User: Which surface of this DUF2262 domain-containing protein from Flavobacteriaceae does the 67-residue minibinder cover?

The target: MSFFKKLFGRGHTKLQIVDSDLGQFNSDYIKGSDVIWIGNTKLFGKSIELLMEGNQERISQVQKKIVLSALSDEDNLKSESSIAIKEEYKNAEMDFSSLEDLLEVKAITTNDNGFELSFEQKENPFFYFNVFFENNKQTGVSIDS

The starting binder: MLRMSYKEGVELFVALTLLLKRLFPDVDIKATLRPLPGKEFVIVYRFRKEIDGEDRFAVLRFDFQER

Co-folded model of the target and the binder:
């Protein structure tokens, strides 16, 4: 099951590239739009999806550097995500045991300023949390569906 | 601007999201609840539906002040 929804409808072209550091990416490119690349990576022992921007020939090199830096310190990602999500649980008056007990990482979305980590609740995957990062520090959270 | 507690905002977000997705199963609905600085939060709904080969979009945004 893919975390990221399919890119747009008619007129799309299927593209595929291989990045030397991050592996294979696919896109359903629609002529005249920015290219959105979907690949896979490993985080917290899980294979997850990775969304990057770019052009028809390659992923964004700015975003590549951002994500490689993030992945170089998984403990920081876990600690920062736990801080953000624990605060959300507290503000919603819900019990927080641990990130590992309650949530499963599913995806990374990158942009030119940072990235988001998406976590599904193990008991209720209908809603998910996004933890926003800039300079490898969490800057906030949202609850999405 | 509406006034409610964050807990009430979460409850509204959950209930309204489930209702909208049930009422409009053929519409792609992206729902977001986001706290903001200044004891505010927002609920945003982004709707997308393909009609006659073209995507149609709508956005609803509700701004709240925490009580």

Model: The binder's first helix lies across the target's F126, F127 and I143 and reaches a patch formed by E88, N91 and E93. Alongside it, binder residues A31 to R34 follow the target's last strand, pairing backbones with I143 and S145. Every structure and binding outcome here is a computed prediction, not a measurement. Each variant is compared with the parent, the best design so far.

User: What does K30T/E50D do?

Model: The prediction is essentially unchanged, so the parent stays. Threonine at strand position 30 only grazes target S145, as lysine does, and the shorter D50 gives up a faint contact with target R10. A new salt bridge between binder D28 and target K6 brings no net benefit.

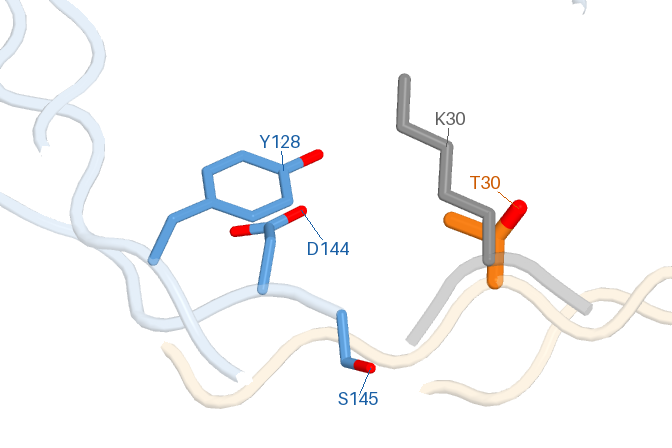
K30T beside target Y128, D144 and S145, with the old side chain gray, the new one orange and target residues blue. The close-ups each come from a single predicted structure, whose polar contacts are dashed; only those that persist from model to model count as bonds in the text.

User: And I29M, in the same strand?

Model: That gives a large predicted loss. Either side chain merely brushes target S145, but binder K21 loses its hydrogen bond to that serine. Isoleucine may help position the neighboring parts of the binder.

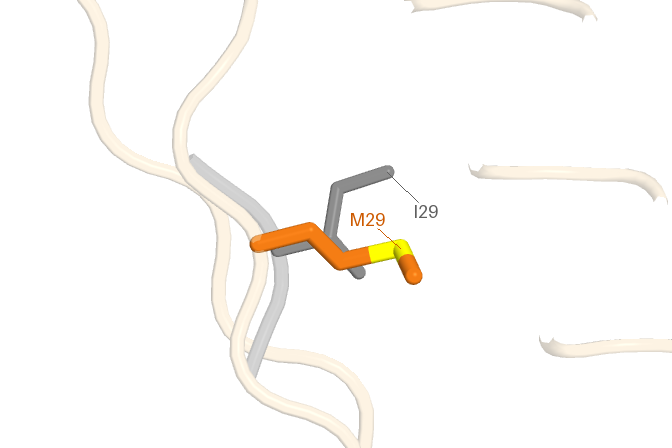
I29M, with no target residue near enough to draw.

User: How does E50D fare alone?

Model: It comes out level with the parent and is not kept. Shortening the acid removes its glancing contact with target R10, which appears to contribute little.

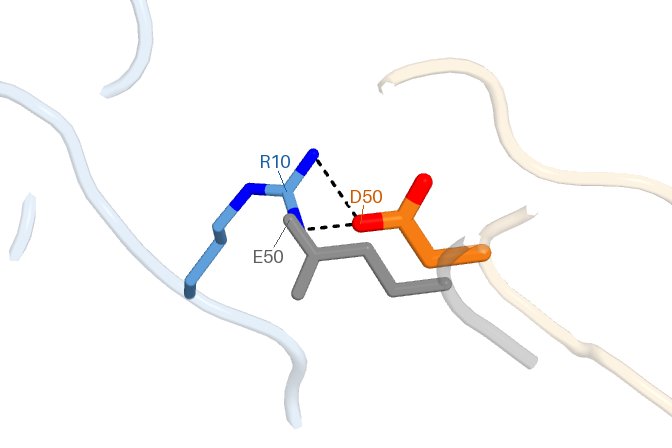
E50D with target R10.

User: What about K30S/R56F?

Model: This is a predicted gain, and it becomes the parent. S30 still only skims target S145, strand position 56 has no lasting target contact before or after, and binder T17 stops resting on target F126. The contacts don't explain the gain, and neither replacement can be credited alone.

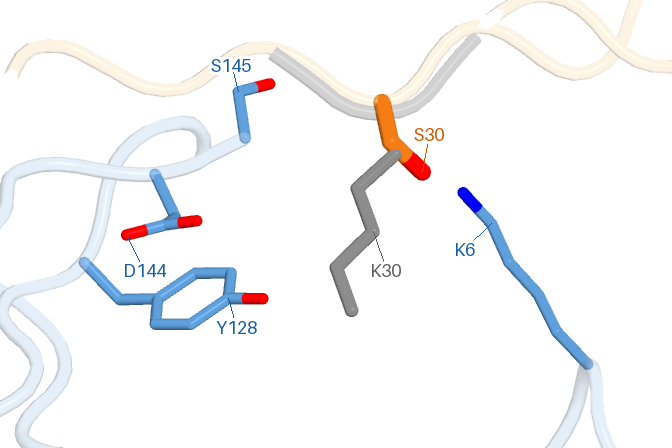
K30S with target K6, Y128, D144 and S145.

User: What happens with K7M/L33M?

Model: A large predicted loss follows. In the helix, K7 lies against target E93, whereas the uncharged methionine only grazes target N91. In the strand, M33 keeps the backbone hydrogen bond to target I143 but loses leucine's packing against it. Either change could be responsible.

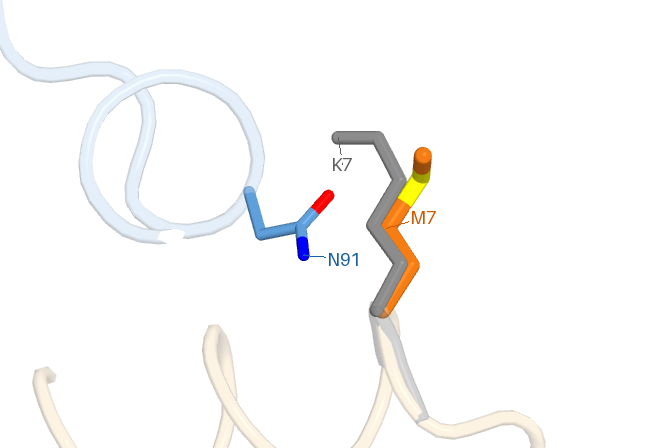
K7M near target N91, with the old binder laid onto the new pose.

User: And R34F?

Model: The result is a predicted loss. From the binder's strand, arginine lies against target F132 and S142, while phenylalanine retains only S142. A long, flexible side chain seems to reach F132 where a rigid ring does not.

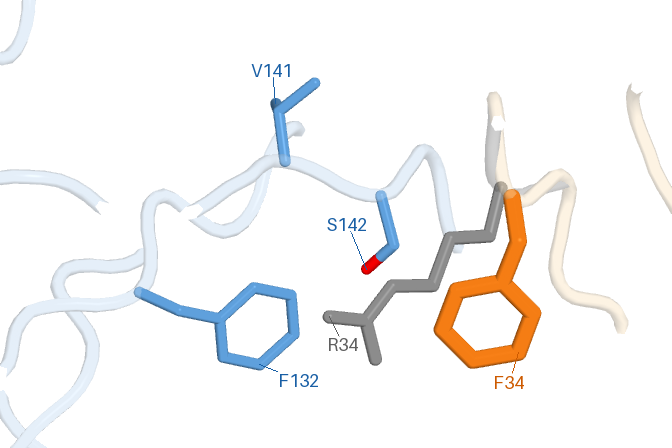
R34F with target F132, V141 and S142.

User: What does A31V do?

Model: It brings a large predicted loss, with no reliable placement of the binder. A31 pairs its backbone with target S145. Valine generally suits strands, so crowding is a plausible cause, though the uncertain structure cannot confirm it.

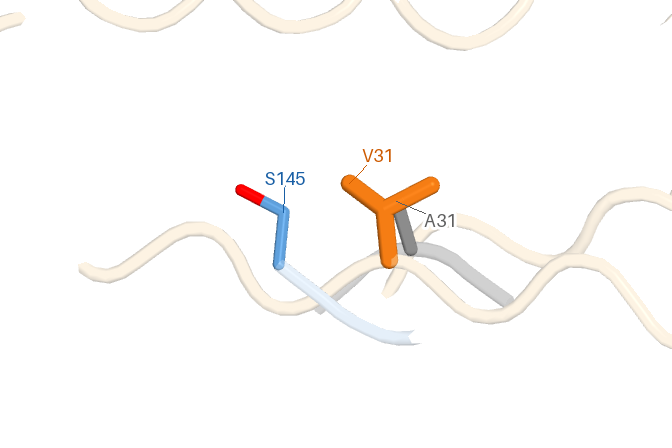
A31V with target S145.

User: How about K7H?

Model: That is a predicted loss. Histidine keeps contact with target E93, adds packing on target A92 and hydrogen-bonds to that residue's backbone. It is mostly neutral, however, and the additions may not make up for losing a positive charge beside the glutamate.

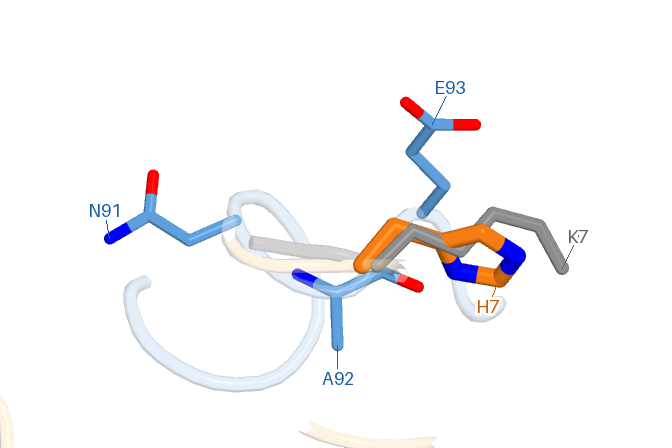
K7H with target N91, A92 and E93.

User: And K21I/I29N?

Model: Together they give a predicted loss. In the helix, isoleucine still rests on target F126 but lacks lysine's amino group, and both the hydrogen bond and the packing with target S145 disappear. N29 also drifts from S145. A new salt bridge from binder E50 to target R10 does not compensate, and the blame cannot be divided between the replacements.

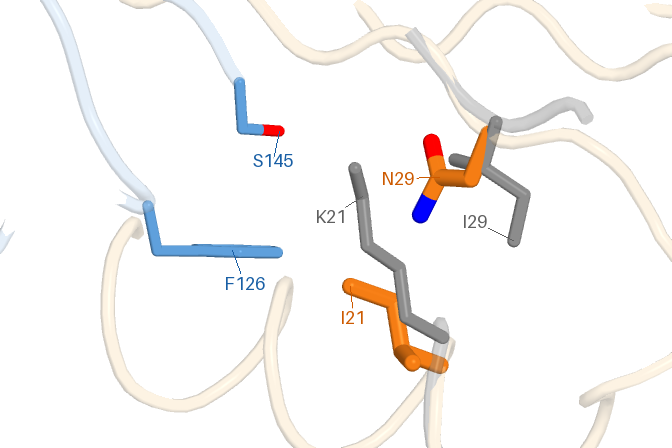
K21I/I29N with target F126 and S145.

User: What comes of R34N?

Model: It shows a predicted loss. The short asparagine misses target F132 and hardly reaches S142. Like phenylalanine, it gives up the F132 contact, which supports the idea that arginine's reach matters.

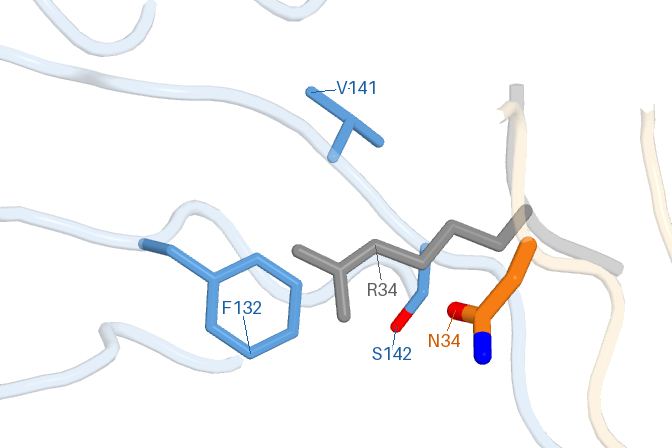
R34N with target F132, V141 and S142.

User: What about A31R?

Model: The predicted loss is large, and the binder has no dependable docking position. Arginine and valine differ chemically, but both are bigger than alanine, suggesting little spare room where this residue pairs with target S145.

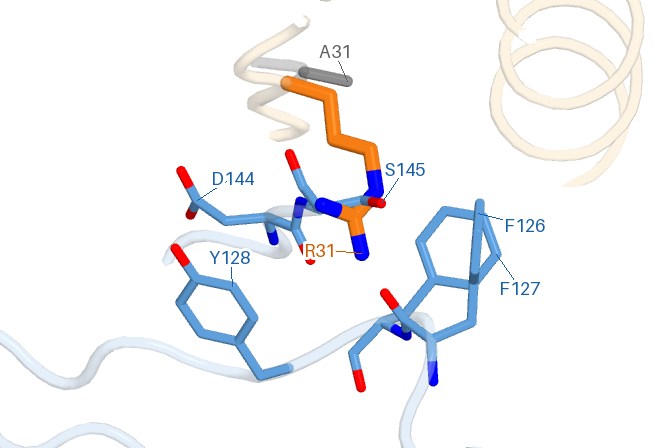
A31R, laid onto the earlier design's pose, with target F126, F127, Y128, D144 and S145.

User: And Y6W, near the start of the helix?

Model: This one is a predicted loss. Tyrosine hydrogen-bonds to target E88 and nestles against E88, N91 and A92. Tryptophan preserves all of that and adds a hydrogen bond to the E88 backbone. The contacts offer no explanation, though the larger ring may fit less comfortably.

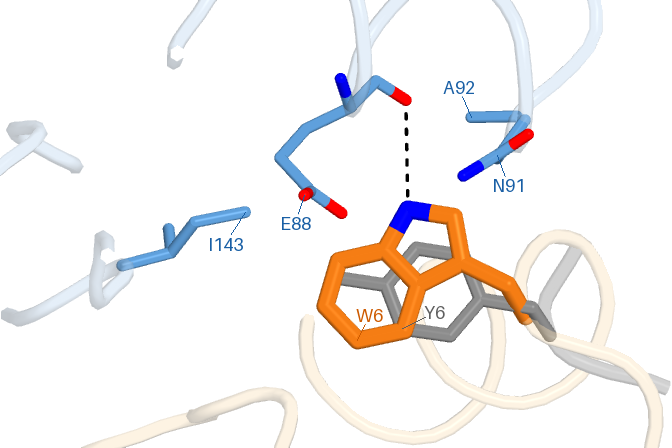
Y6W with target E88, N91, A92 and I143.

User: How does K7H/I29W do?

Model: The pair produces a large predicted loss. H7 leaves target E93 to hydrogen-bond with N91, and W29 has no stable target contact. Binder V10 takes over from Y6 against target N91 and A92, binder E11 comes near the like-charged target E93, and binder K21 loses its hydrogen bond to target S145. The helix appears to shift, and since K7H alone costs less, W29 probably adds to the damage.

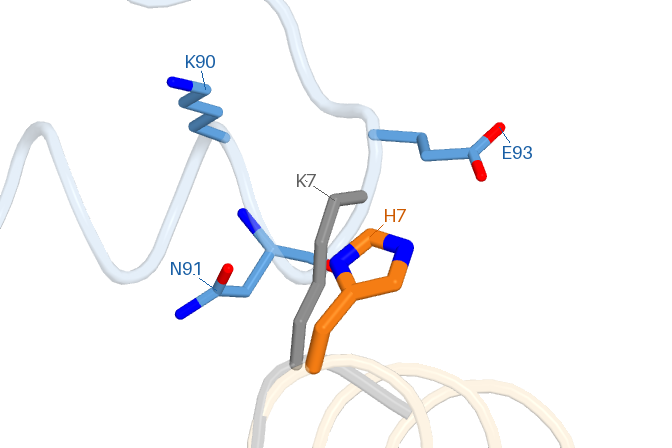
K7H near target K90, N91 and E93, with the old binder laid onto the new pose.

User: What does I29E do?

Model: It leads to a predicted loss. Glutamate skims target S145 much as isoleucine does, but binder K21 no longer packs against or hydrogen-bonds to that serine. As with methionine, the effect looks indirect.

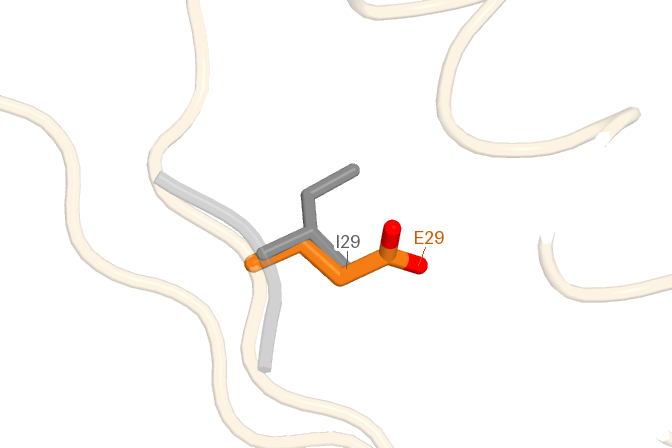
I29E, with no target residue close enough to show.

User: And S30Q?

Model: There is no appreciable predicted change, so serine stays. Both side chains make only fleeting contact with target S145, and this position seems to accept polar residues of different lengths.

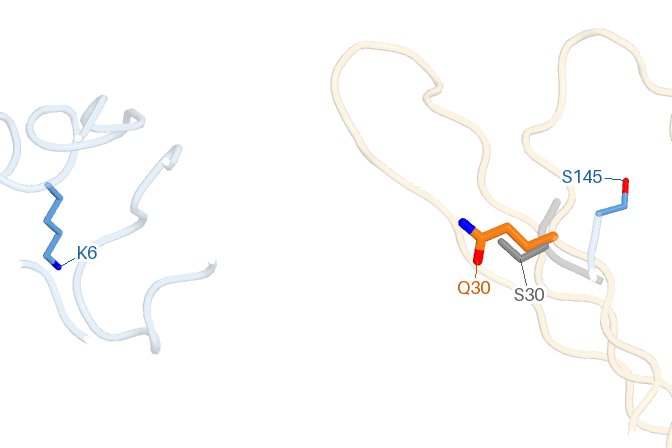
S30Q with target K6 and S145.

User: What about V14F, in the middle of the helix?

Model: That yields a predicted gain and is carried forward as the parent. Valine already rests on target F127, and phenylalanine offers that ring a broader nonpolar surface. Binder L18 now also meets F127, binder V10 meets target A92, and binder S30 hydrogen-bonds to target K6. The larger ring plausibly helps seat the whole helix.

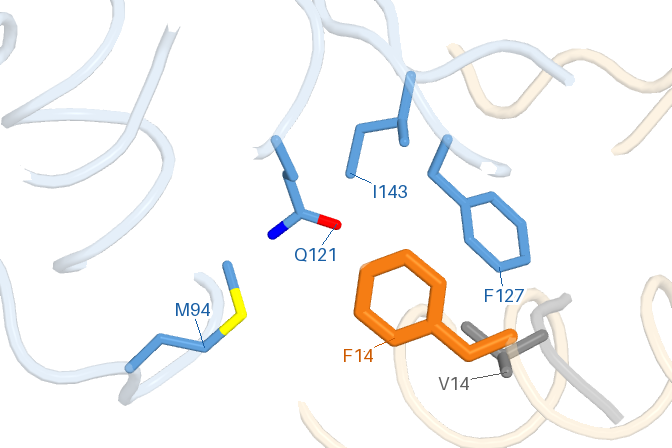
V14F with target M94, Q121, F127 and I143.

User: How does F13M/I29S fare?

Model: It suffers a large predicted loss. In the helix, F13 spans target F127 and I143, but methionine holds only I143. S29 loses isoleucine's light touch on target S145, and binder T17 packs against that serine in place of K21. Binder S30 also loses its hydrogen bond to target K6. Both replacements remove nonpolar bulk, and either may matter.

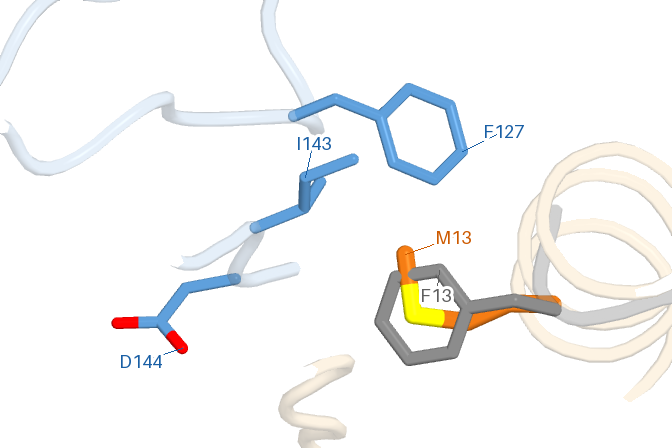
F13M with target F127, I143 and D144.

User: And F13L/R34E?

Model: A large predicted loss results. Leucine still contacts target F127 and I143, although with a smaller surface. E34 loses target F132 and scarcely meets S142, and the salt bridge between binder D28 and target K6 disappears. The missing F132 contact matches the other replacements of R34, but leucine's share is unknown.

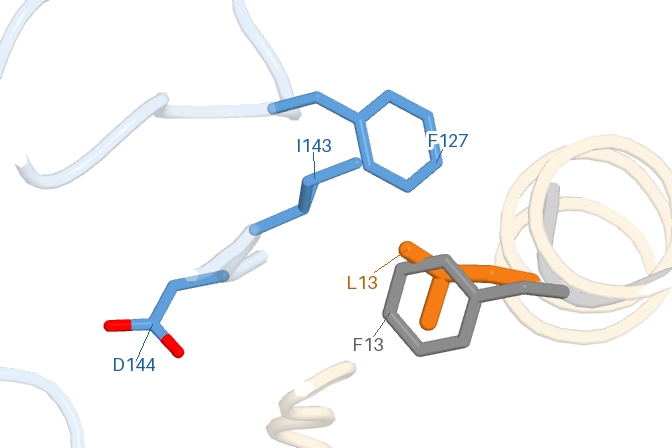
F13L with target F127, I143 and D144.

User: What happens with K7L?

Model: It gives a predicted loss. Leucine lies against target A92 and E93 just as lysine does in this parent, while binder S30 loses its hydrogen bond to target K6. Histidine, methionine and leucine all lack lysine's full positive charge, so attraction to E93 is a reasonable inference.

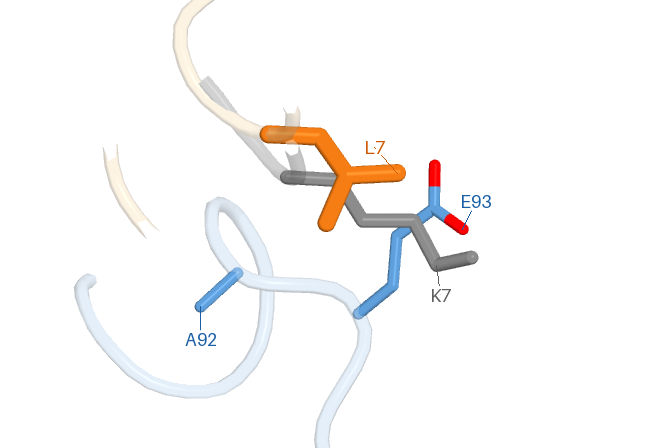
K7L with target A92 and E93.

User: Which design is best overall?

Model: The one carrying V14F/K30S/R56F, which has a confidently modelled interface and a large predicted gain over the start.

Its sequence: MLRMSYKEGVELFFALTLLLKRLFPDVDISATLRPLPGKEFVIVYRFRKEIDGEDFFAVLRFDFQER

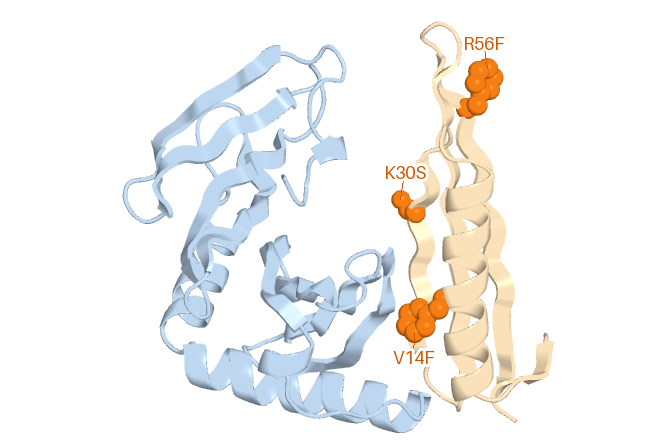
The final complex, with the target pale blue, the binder pale orange and the side chains that differ from the start as orange spheres.

User: So what does this target want from a binder?

Model: The predictions favor a helix that covers the target's F126, F127 and I143 with nonpolar side chains. Phenylalanine at binder position 14 has the clearest support, with F13, T17 and L18 around it. At one end of the helix, tyrosine at 6 suits target E88 and lysine at 7 suits target E93. At the other, K21 hydrogen-bonds to target S145. The evidence for F13, K21 and L33 is less direct, since each changes only alongside another residue.

They also favor a strand that pairs with target I143 and S145, with a small alanine at binder position 31 and a long arginine at 34 to reach target F132. Isoleucine at 29 seems to provide support despite minimal target contact. At the edge, binder D28 and S30 engage target K6, although position 30 looks tolerant. F56 comes with a predicted gain, but its own role is unresolved.

The changes to avoid, by these predictions, are enlarging binder A31, replacing I29, removing the charge at 7, trading away arginine's reach at 34 and putting tryptophan at 6. An extra hydrogen bond or salt bridge alone does not ensure stronger predicted binding.